Antibody side chains at the surface of a Bacillus helix-turn-helix protein

The target is a helix-turn-helix protein from an unclassified Bacillus, possibly a single domain of it.

Target sequence: MGGDAVKLTLNVEKVKEYMKFKGWDERALAEEMGVSYEQVYRVFRGLRNPGNEFIAKILKTCAGADFEQLFIFDEVLPKGNDDSNINF

Starting antibody Fv, with heavy (HC) and light (LC) chains each numbered sequentially: VH: QVQLQESGPGLVKPSETLSLTCTVSGYSLSNYGVWGWIRQPPGKGLEWIGSILSELGSSYNPSLKTRVTISVDTSKNQFSLKLSSVTAADTAVYYCARLQYYENPERGTSSWPLDIWGQGTMVTVSS VL: QSALTQPPSASGSPGQSVTISCTGTSSDVGNNNYVSWYQQHPGKAPKLMIYEVSKRPSGVPDRFSGSKSGNTASLTVSGLQAEDEADYYCSSSQGSARFVFGGGTKLTVL

Here is the predicted structure of the unmutated complex.
């Protein structure tokens, strides 16, 4: 998938900081979210993009967090073009 | 060298909001850290009220959760406690404290004991 | 009511040893290594004495020691001195976002 000027991704490092605050490892996070450990494992390692259900569950599970810090707006370069005017 | 000092009114009327501030010296609250509030009714034990991870999130004692807010003001290097709808049962000494991070490498989980405490401030809820 | 059970009092003579127990659930104690102990003298703030079951912060004498067996954590104070007379609280946590305290034990040095 290419060509998006802006995309929303999970800020895994901030989620990990919140997990430390809560005393959760990845298995505990999966349990709190009601998802498989494998799903968390893959998303946190960039092996799988989080789907809408995963995002909704992580937001509900991390309701005590400043959710704007749990996400990154990334700029993705269009395939075959380079445009330096992209802003967040 | 990190020091904590509670301040605020010592007397609060029932149904009003208890509001306390902890001033931190020797450490900037714009940096990473976890800070907490604990209370102790006269002659009784310690009760954790809540904790805040600077600018990222907070967590509260379930018994108090609907009435409590902890917040940080980095410009004043202070963090605060608000406890709404107080009754006589909220009369206590209130402490602010720092939580020190300790990671267990084998588990990837951690504990944050309360390693630095303020001296405490007595708050009485009375007409 | 506390989630962690401590005896309300304990006593010993100078130079002796006293052990204070802290009993909870498997999630609070048995399967949880983040048990701490706090000392509180009258009118003073609590002081961290033991963390992670058995570790001492800098400045805490080695006559204070901690251990755990099953769902019970223990604080042992050896070589009792008059200044050890205080209230002692255990705590258990999961991260920094859930804390429970024991009800406290008043230690008297006879």

The structures and binding changes described here are a model's predictions for each variant, not measurements.

The first step, HC T109Y, is predicted to be neutral. HC Thr109, in CDR-H3, only grazes the target's Gly23, and the tyrosine makes no persistent contact at all. The larger ring apparently finds nothing to lie against, and the starting design remains the reference, the best design so far.

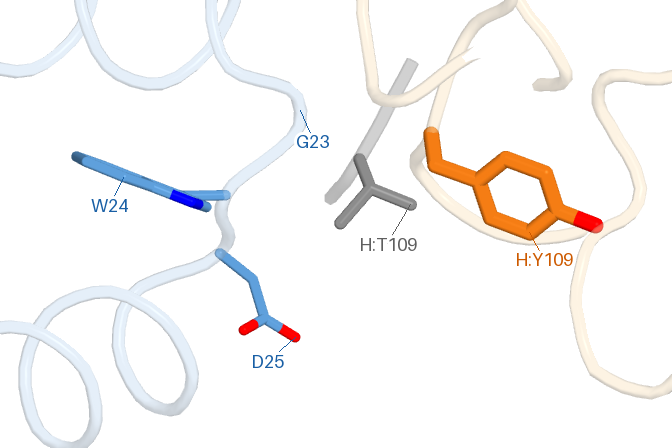
HC T109Y near the target's Gly23, Trp24 and Asp25, with the old side chain in gray, the new one in orange and target residues in blue. Only one of the repeated predictions is pictured each time, with dashes for its possible hydrogen bonds; some don't hold up in repeat predictions, and the text doesn't count them.

Combining HC G57P with HC G108K is predicted to diminish binding. HC Gly57, in CDR-H2, lies lightly against the target's Tyr18, Phe21 and Gly64 to Asp66, while HC Gly108, in CDR-H3, skims Trp24 and Asp25. The variant has no reliable placement on the target. Glycine permits close approaches and unusual backbone angles, so either replacement could be responsible, and neither is kept.

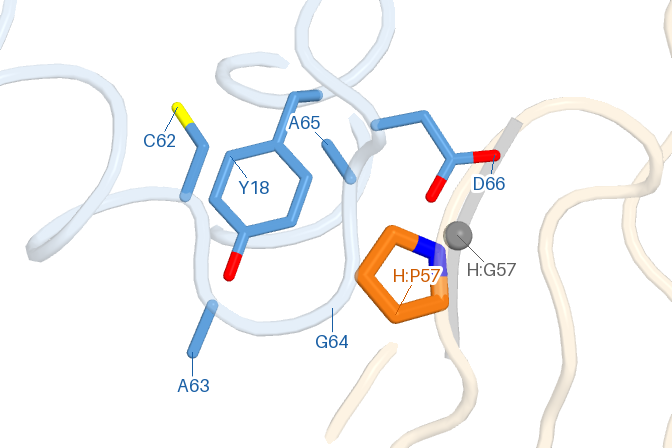
HC G57P with the target's Tyr18 and Cys62 to Asp66.

HC S59M is predicted to boost binding. The original CDR-H2 serine rests on the target's Phe21 alone, whereas methionine reaches both Phe21 and Lys22, and LC Ser96 also comes to lie against Lys22. Hydrogen bonds from HC Ser58 to the target's Gly64 and from LC Ser96 to the Phe21 backbone are lost. Broader packing over the aromatic ring and the lysine's hydrocarbon stem seems to outweigh them. This variant becomes the reference.

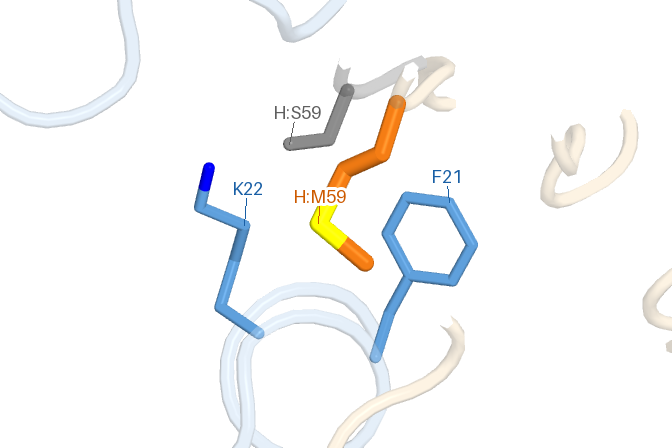
HC S59M beside the target's Phe21 and Lys22.

The next step pairs HC S58D with LC S96L and is predicted to be strongly deleterious. In the reference, HC Ser58 brushes the target's Phe21 and Gly64, and LC Ser96, in CDR-L3, sits against Lys22. No dependable bound structure emerges for the variant. A new charge near the ring or extra bulk near the lysine might be at fault, but the two cannot be separated, and both serines stay.

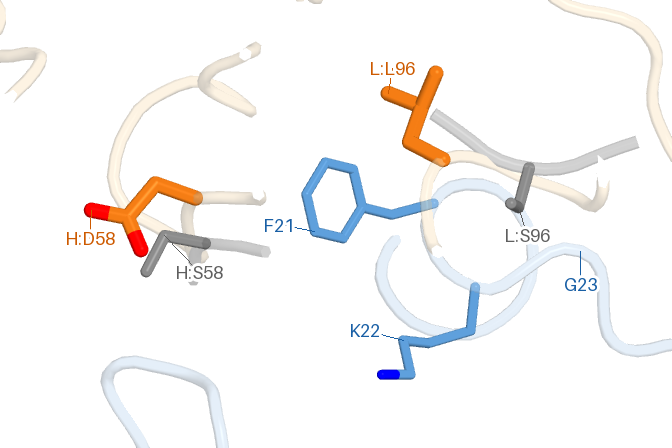
LC S96L and HC S58D with the target's Phe21, Lys22 and Gly23.

HC L56P is predicted to diminish binding sharply. In the reference, this CDR-H2 leucine lies against the target's Lys14 and Gln69 and shares a main-chain hydrogen bond with Asp66. Proline has less reach, lacks an amide hydrogen and restricts the backbone. Any of these could explain why the model cannot settle on a complex, and the change is discarded.

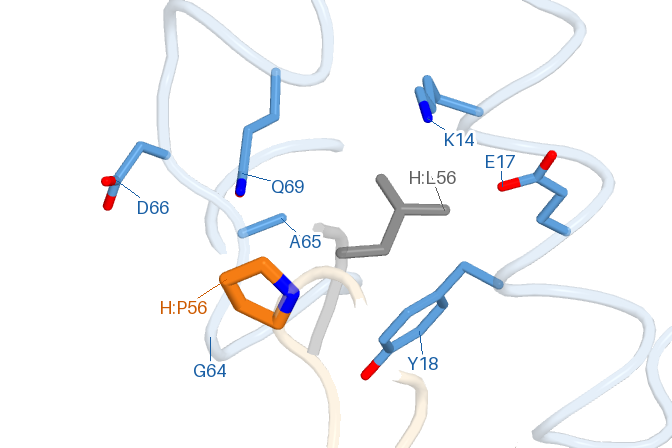
HC L56P among the target's Lys14, Glu17, Tyr18, Gly64 to Asp66 and Gln69.

For HC M59E, the predicted effect is neutral. Glutamate preserves the methionine's packing on the target's Phe21 and Lys22 and adds a salt bridge to that lysine. The cost of stripping water from the charges may cancel their attraction. Since both long side chains do about equally well, reach seems to matter more here than charge. The reference keeps methionine.

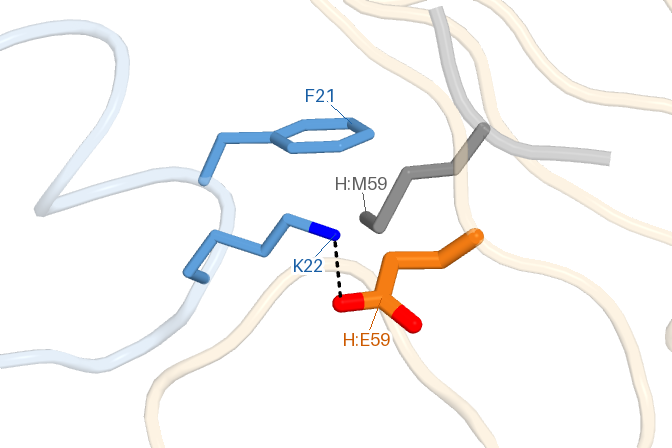
HC M59E next to the target's Phe21 and Lys22.

Together, HC L56I and HC Y101V are predicted to be deleterious. They alter the leucine that meets the target's Lys14 and Gln69 and the CDR-H3 tyrosine that lies along Lys20, leaving the bound arrangement uncertain. Isoleucine moves its branch closer to the backbone, and valine gives up a broad ring suited to a lysine stem. Either could loosen the fit, and the pair is dropped.

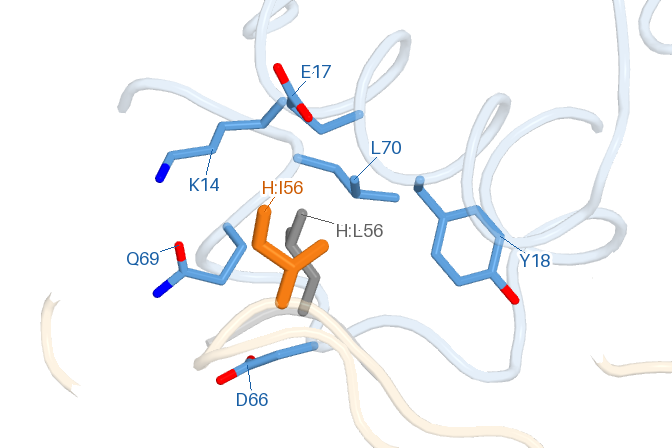
HC L56I with the target's Lys14, Glu17, Tyr18, Asp66, Gln69 and Leu70.

HC S51T is predicted to leave binding essentially unchanged. Serine and threonine at this CDR-H2 position both rest against the target's Phe21. There seems to be room for an added methyl group but no reward for it, so serine stays.

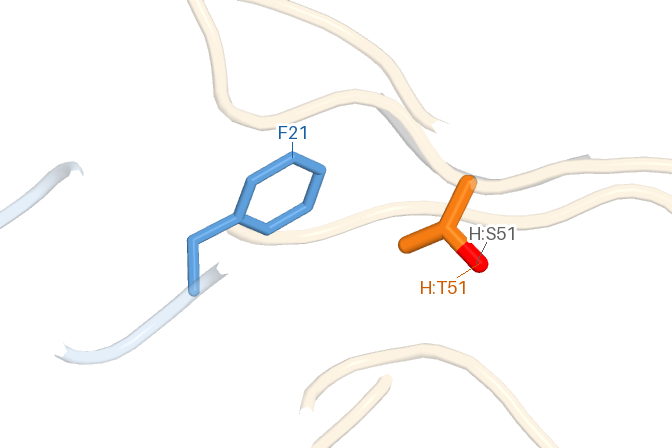
HC S51T beside the target's Phe21.

HC S58F is likewise predicted to be neutral. The serine has only glancing contact with the target's Phe21 and Gly64, and phenylalanine has equally faint contact with Phe21 and Lys22. An aromatic neighbor does not guarantee stacking, and this ring probably points away from the main contact surface. The reference is unchanged.

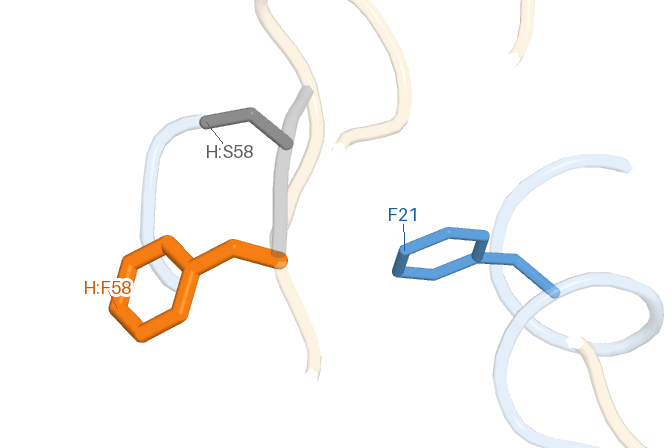
HC S58F near the target's Phe21.

With HC S51D, binding is predicted to diminish. Aspartate scarcely reaches the target's Phe21, against which the serine packs. HC Tyr32 also loses its contact with the target's Glu17, LC Ser96 leaves Lys22, and LC Ala97 loses its main-chain hydrogen bond with Phe21, although HC Ser58 regains its bond to Gly64. A carboxylate is probably poorly accommodated beside the nonpolar ring, and the disturbance appears to spread across both chains. Serine is retained.

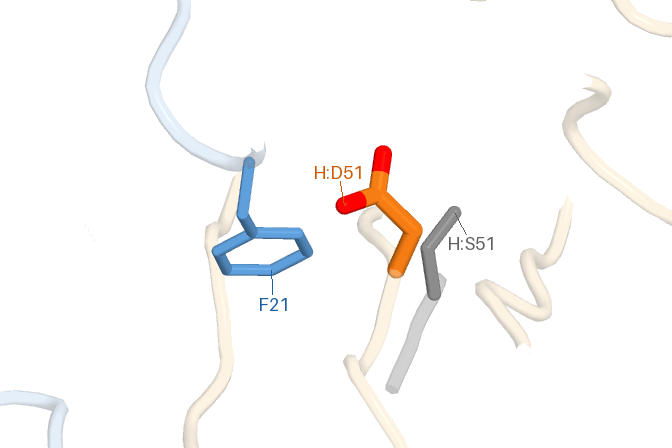
HC S51D beside the target's Phe21.

The combination of HC I52D and HC G57L is predicted to be highly deleterious. Both original CDR-H2 residues touch the target's Phe21 only lightly, and the glycine also skirts Gly64 and Ala65. The variant yields no trustworthy complex. Such slight contacts hardly explain the loss, which may instead reflect a distorted loop, whether from charging a hydrophobic position or from crowding the glycine site. Neither change goes forward.

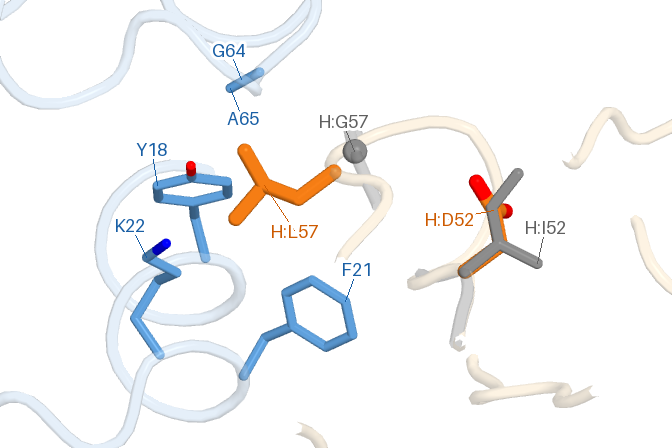
HC G57L and HC I52D, overlaid on the reference pose, with the target's Tyr18, Phe21, Lys22, Gly64 and Ala65.

HC Y32G with LC G95N is predicted to have little effect on binding. Removing the CDR-H1 tyrosine ring abolishes its packing on the target's Glu17, while the CDR-L3 asparagine grazes Lys20 and Gly23 just as the glycine does. Unless the changes offset each other, the Glu17 contact contributes little. The reference stands.

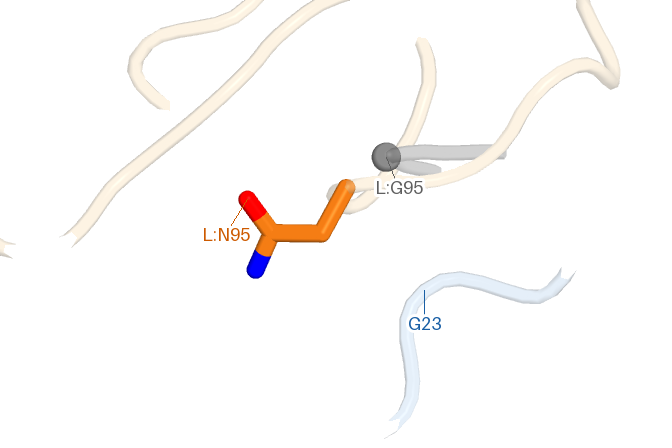
LC G95N near the target's Gly23.

A large drop in binding is predicted for HC L53P. This CDR-H2 leucine presses on the target's Phe21, a natural match of aliphatic and aromatic surfaces, and with proline the antibody has no well-defined position on the target. The change probably removes part of the ring's hydrophobic cover and may also bend the loop. Leucine stays.

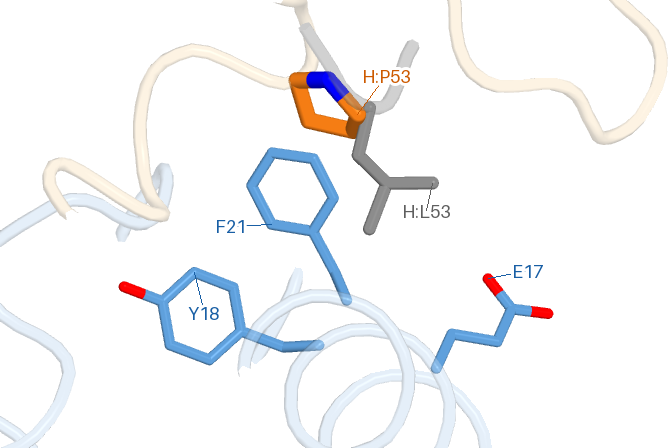
HC L53P, overlaid on the reference pose, with the target's Glu17, Tyr18 and Phe21.

HC L56M is predicted to be beneficial. Leucine contacts the target's Lys14 and Gln69, whereas methionine keeps Lys14 and settles against Tyr18 and Ala65, giving up Gln69 and the main-chain bond to Asp66. Its flexible, unbranched chain plausibly fits better between the target's helix and the neighboring loop, a reading consistent with the poor predictions for the proline and isoleucine variants. The design with both methionines becomes the reference.

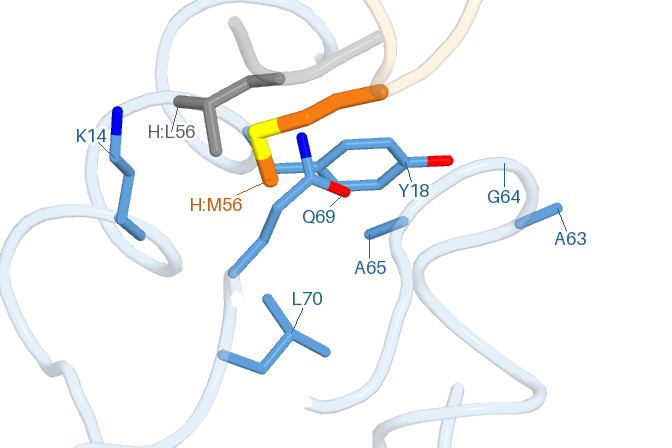
HC L56M among the target's Lys14, Tyr18, Ala63 to Ala65, Gln69 and Leu70.

Made together, HC S58T and HC P113G are predicted to boost binding substantially. Threonine, like the serine it replaces, only skims the target's Phe21 and Lys22, and neither proline nor glycine at HC 113, in CDR-H3, has a lasting target contact. These contacts do not explain the gain. A change in loop shape or flexibility is possible, but neither substitution can be credited alone. Both enter the reference.

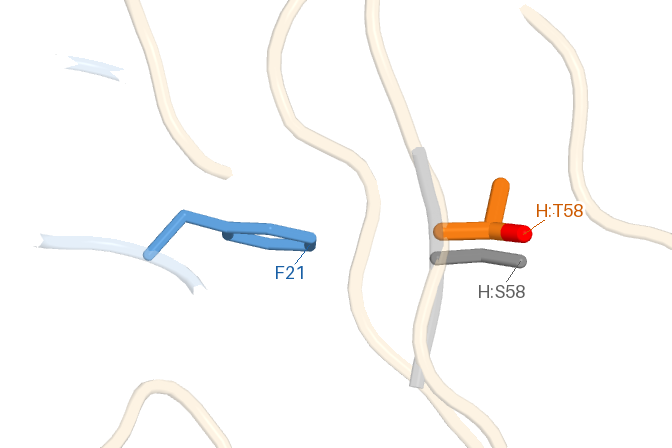
HC S58T near the target's Phe21.

HC S51Y is predicted to diminish binding severely. Where serine fits against the target's Phe21, tyrosine leaves the model without a credible complex. Given that threonine is tolerated and aspartate is not, this position appears to be a confined space suited to a small, uncharged residue. The change is rejected.

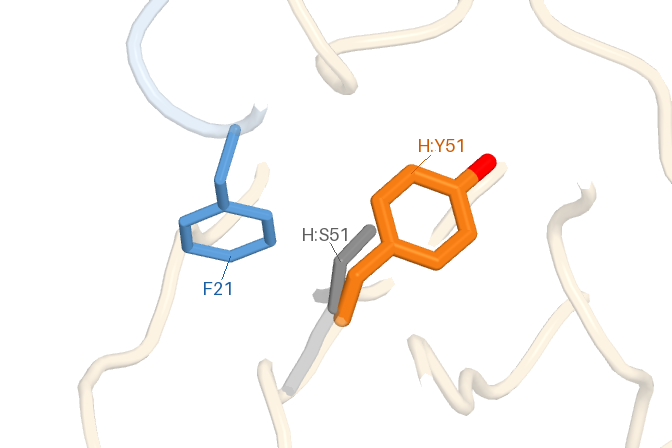
HC S51Y beside the target's Phe21.

The best design overall carries HC L56M, S58T, S59M and P113G with an unchanged LC. It is predicted to bind far better than the starting design, through a confidently modelled interface.

Final sequence: VH: QVQLQESGPGLVKPSETLSLTCTVSGYSLSNYGVWGWIRQPPGKGLEWIGSILSEMGTMYNPSLKTRVTISVDTSKNQFSLKLSSVTAADTAVYYCARLQYYENPERGTSSWGLDIWGQGTMVTVSS VL: QSALTQPPSASGSPGQSVTISCTGTSSDVGNNNYVSWYQQHPGKAPKLMIYEVSKRPSGVPDRFSGSKSGNTASLTVSGLQAEDEADYYCSSSQGSARFVFGGGTKLTVL

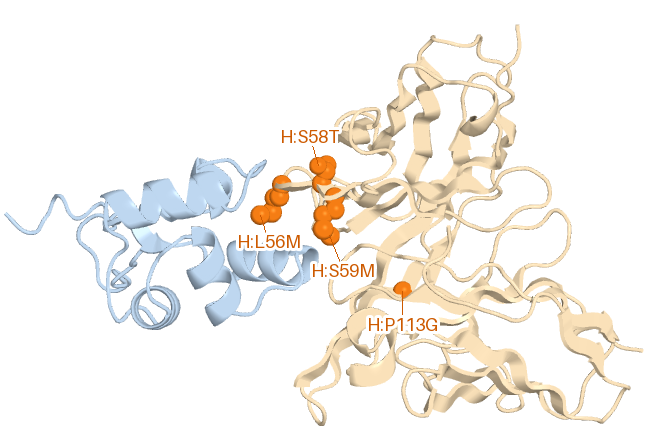
The whole final complex, with the target in pale blue, the antibody in pale orange and side chains that differ from the start as orange spheres.

The predictions favor a binder built around the target's helical Phe21, enclosed here by HC Val34, Ser51, Leu53 and Met59 and by LC Ala97, which also hydrogen-bonds to its backbone. HC 51 does best small and uncharged, HC 53 with its leucine, and HC 59 with a long side chain that extends to the target's Lys22 alongside LC Ser96. At HC 56, flexible methionine is favored, covering the target's Lys14, Tyr18 and Ala65 and, in the final model, forming a main-chain bond with Ala65. HC Tyr101 and Trp112 supply aromatic surfaces for the target's Lys20, with the tryptophan also bonding to its backbone. HC Thr58 and Gly113 are favored as a pair.

The predictions weigh against proline at HC 53 or 56 and against aspartate or tyrosine at HC 51. HC Gly57 is best left alone, although it is only ever replaced alongside another change. Added rings at the margins and a salt bridge to Lys22 bring no predicted gain, so the modelled preference is for close, largely nonpolar packing along the target's helix from Lys14 to Lys22.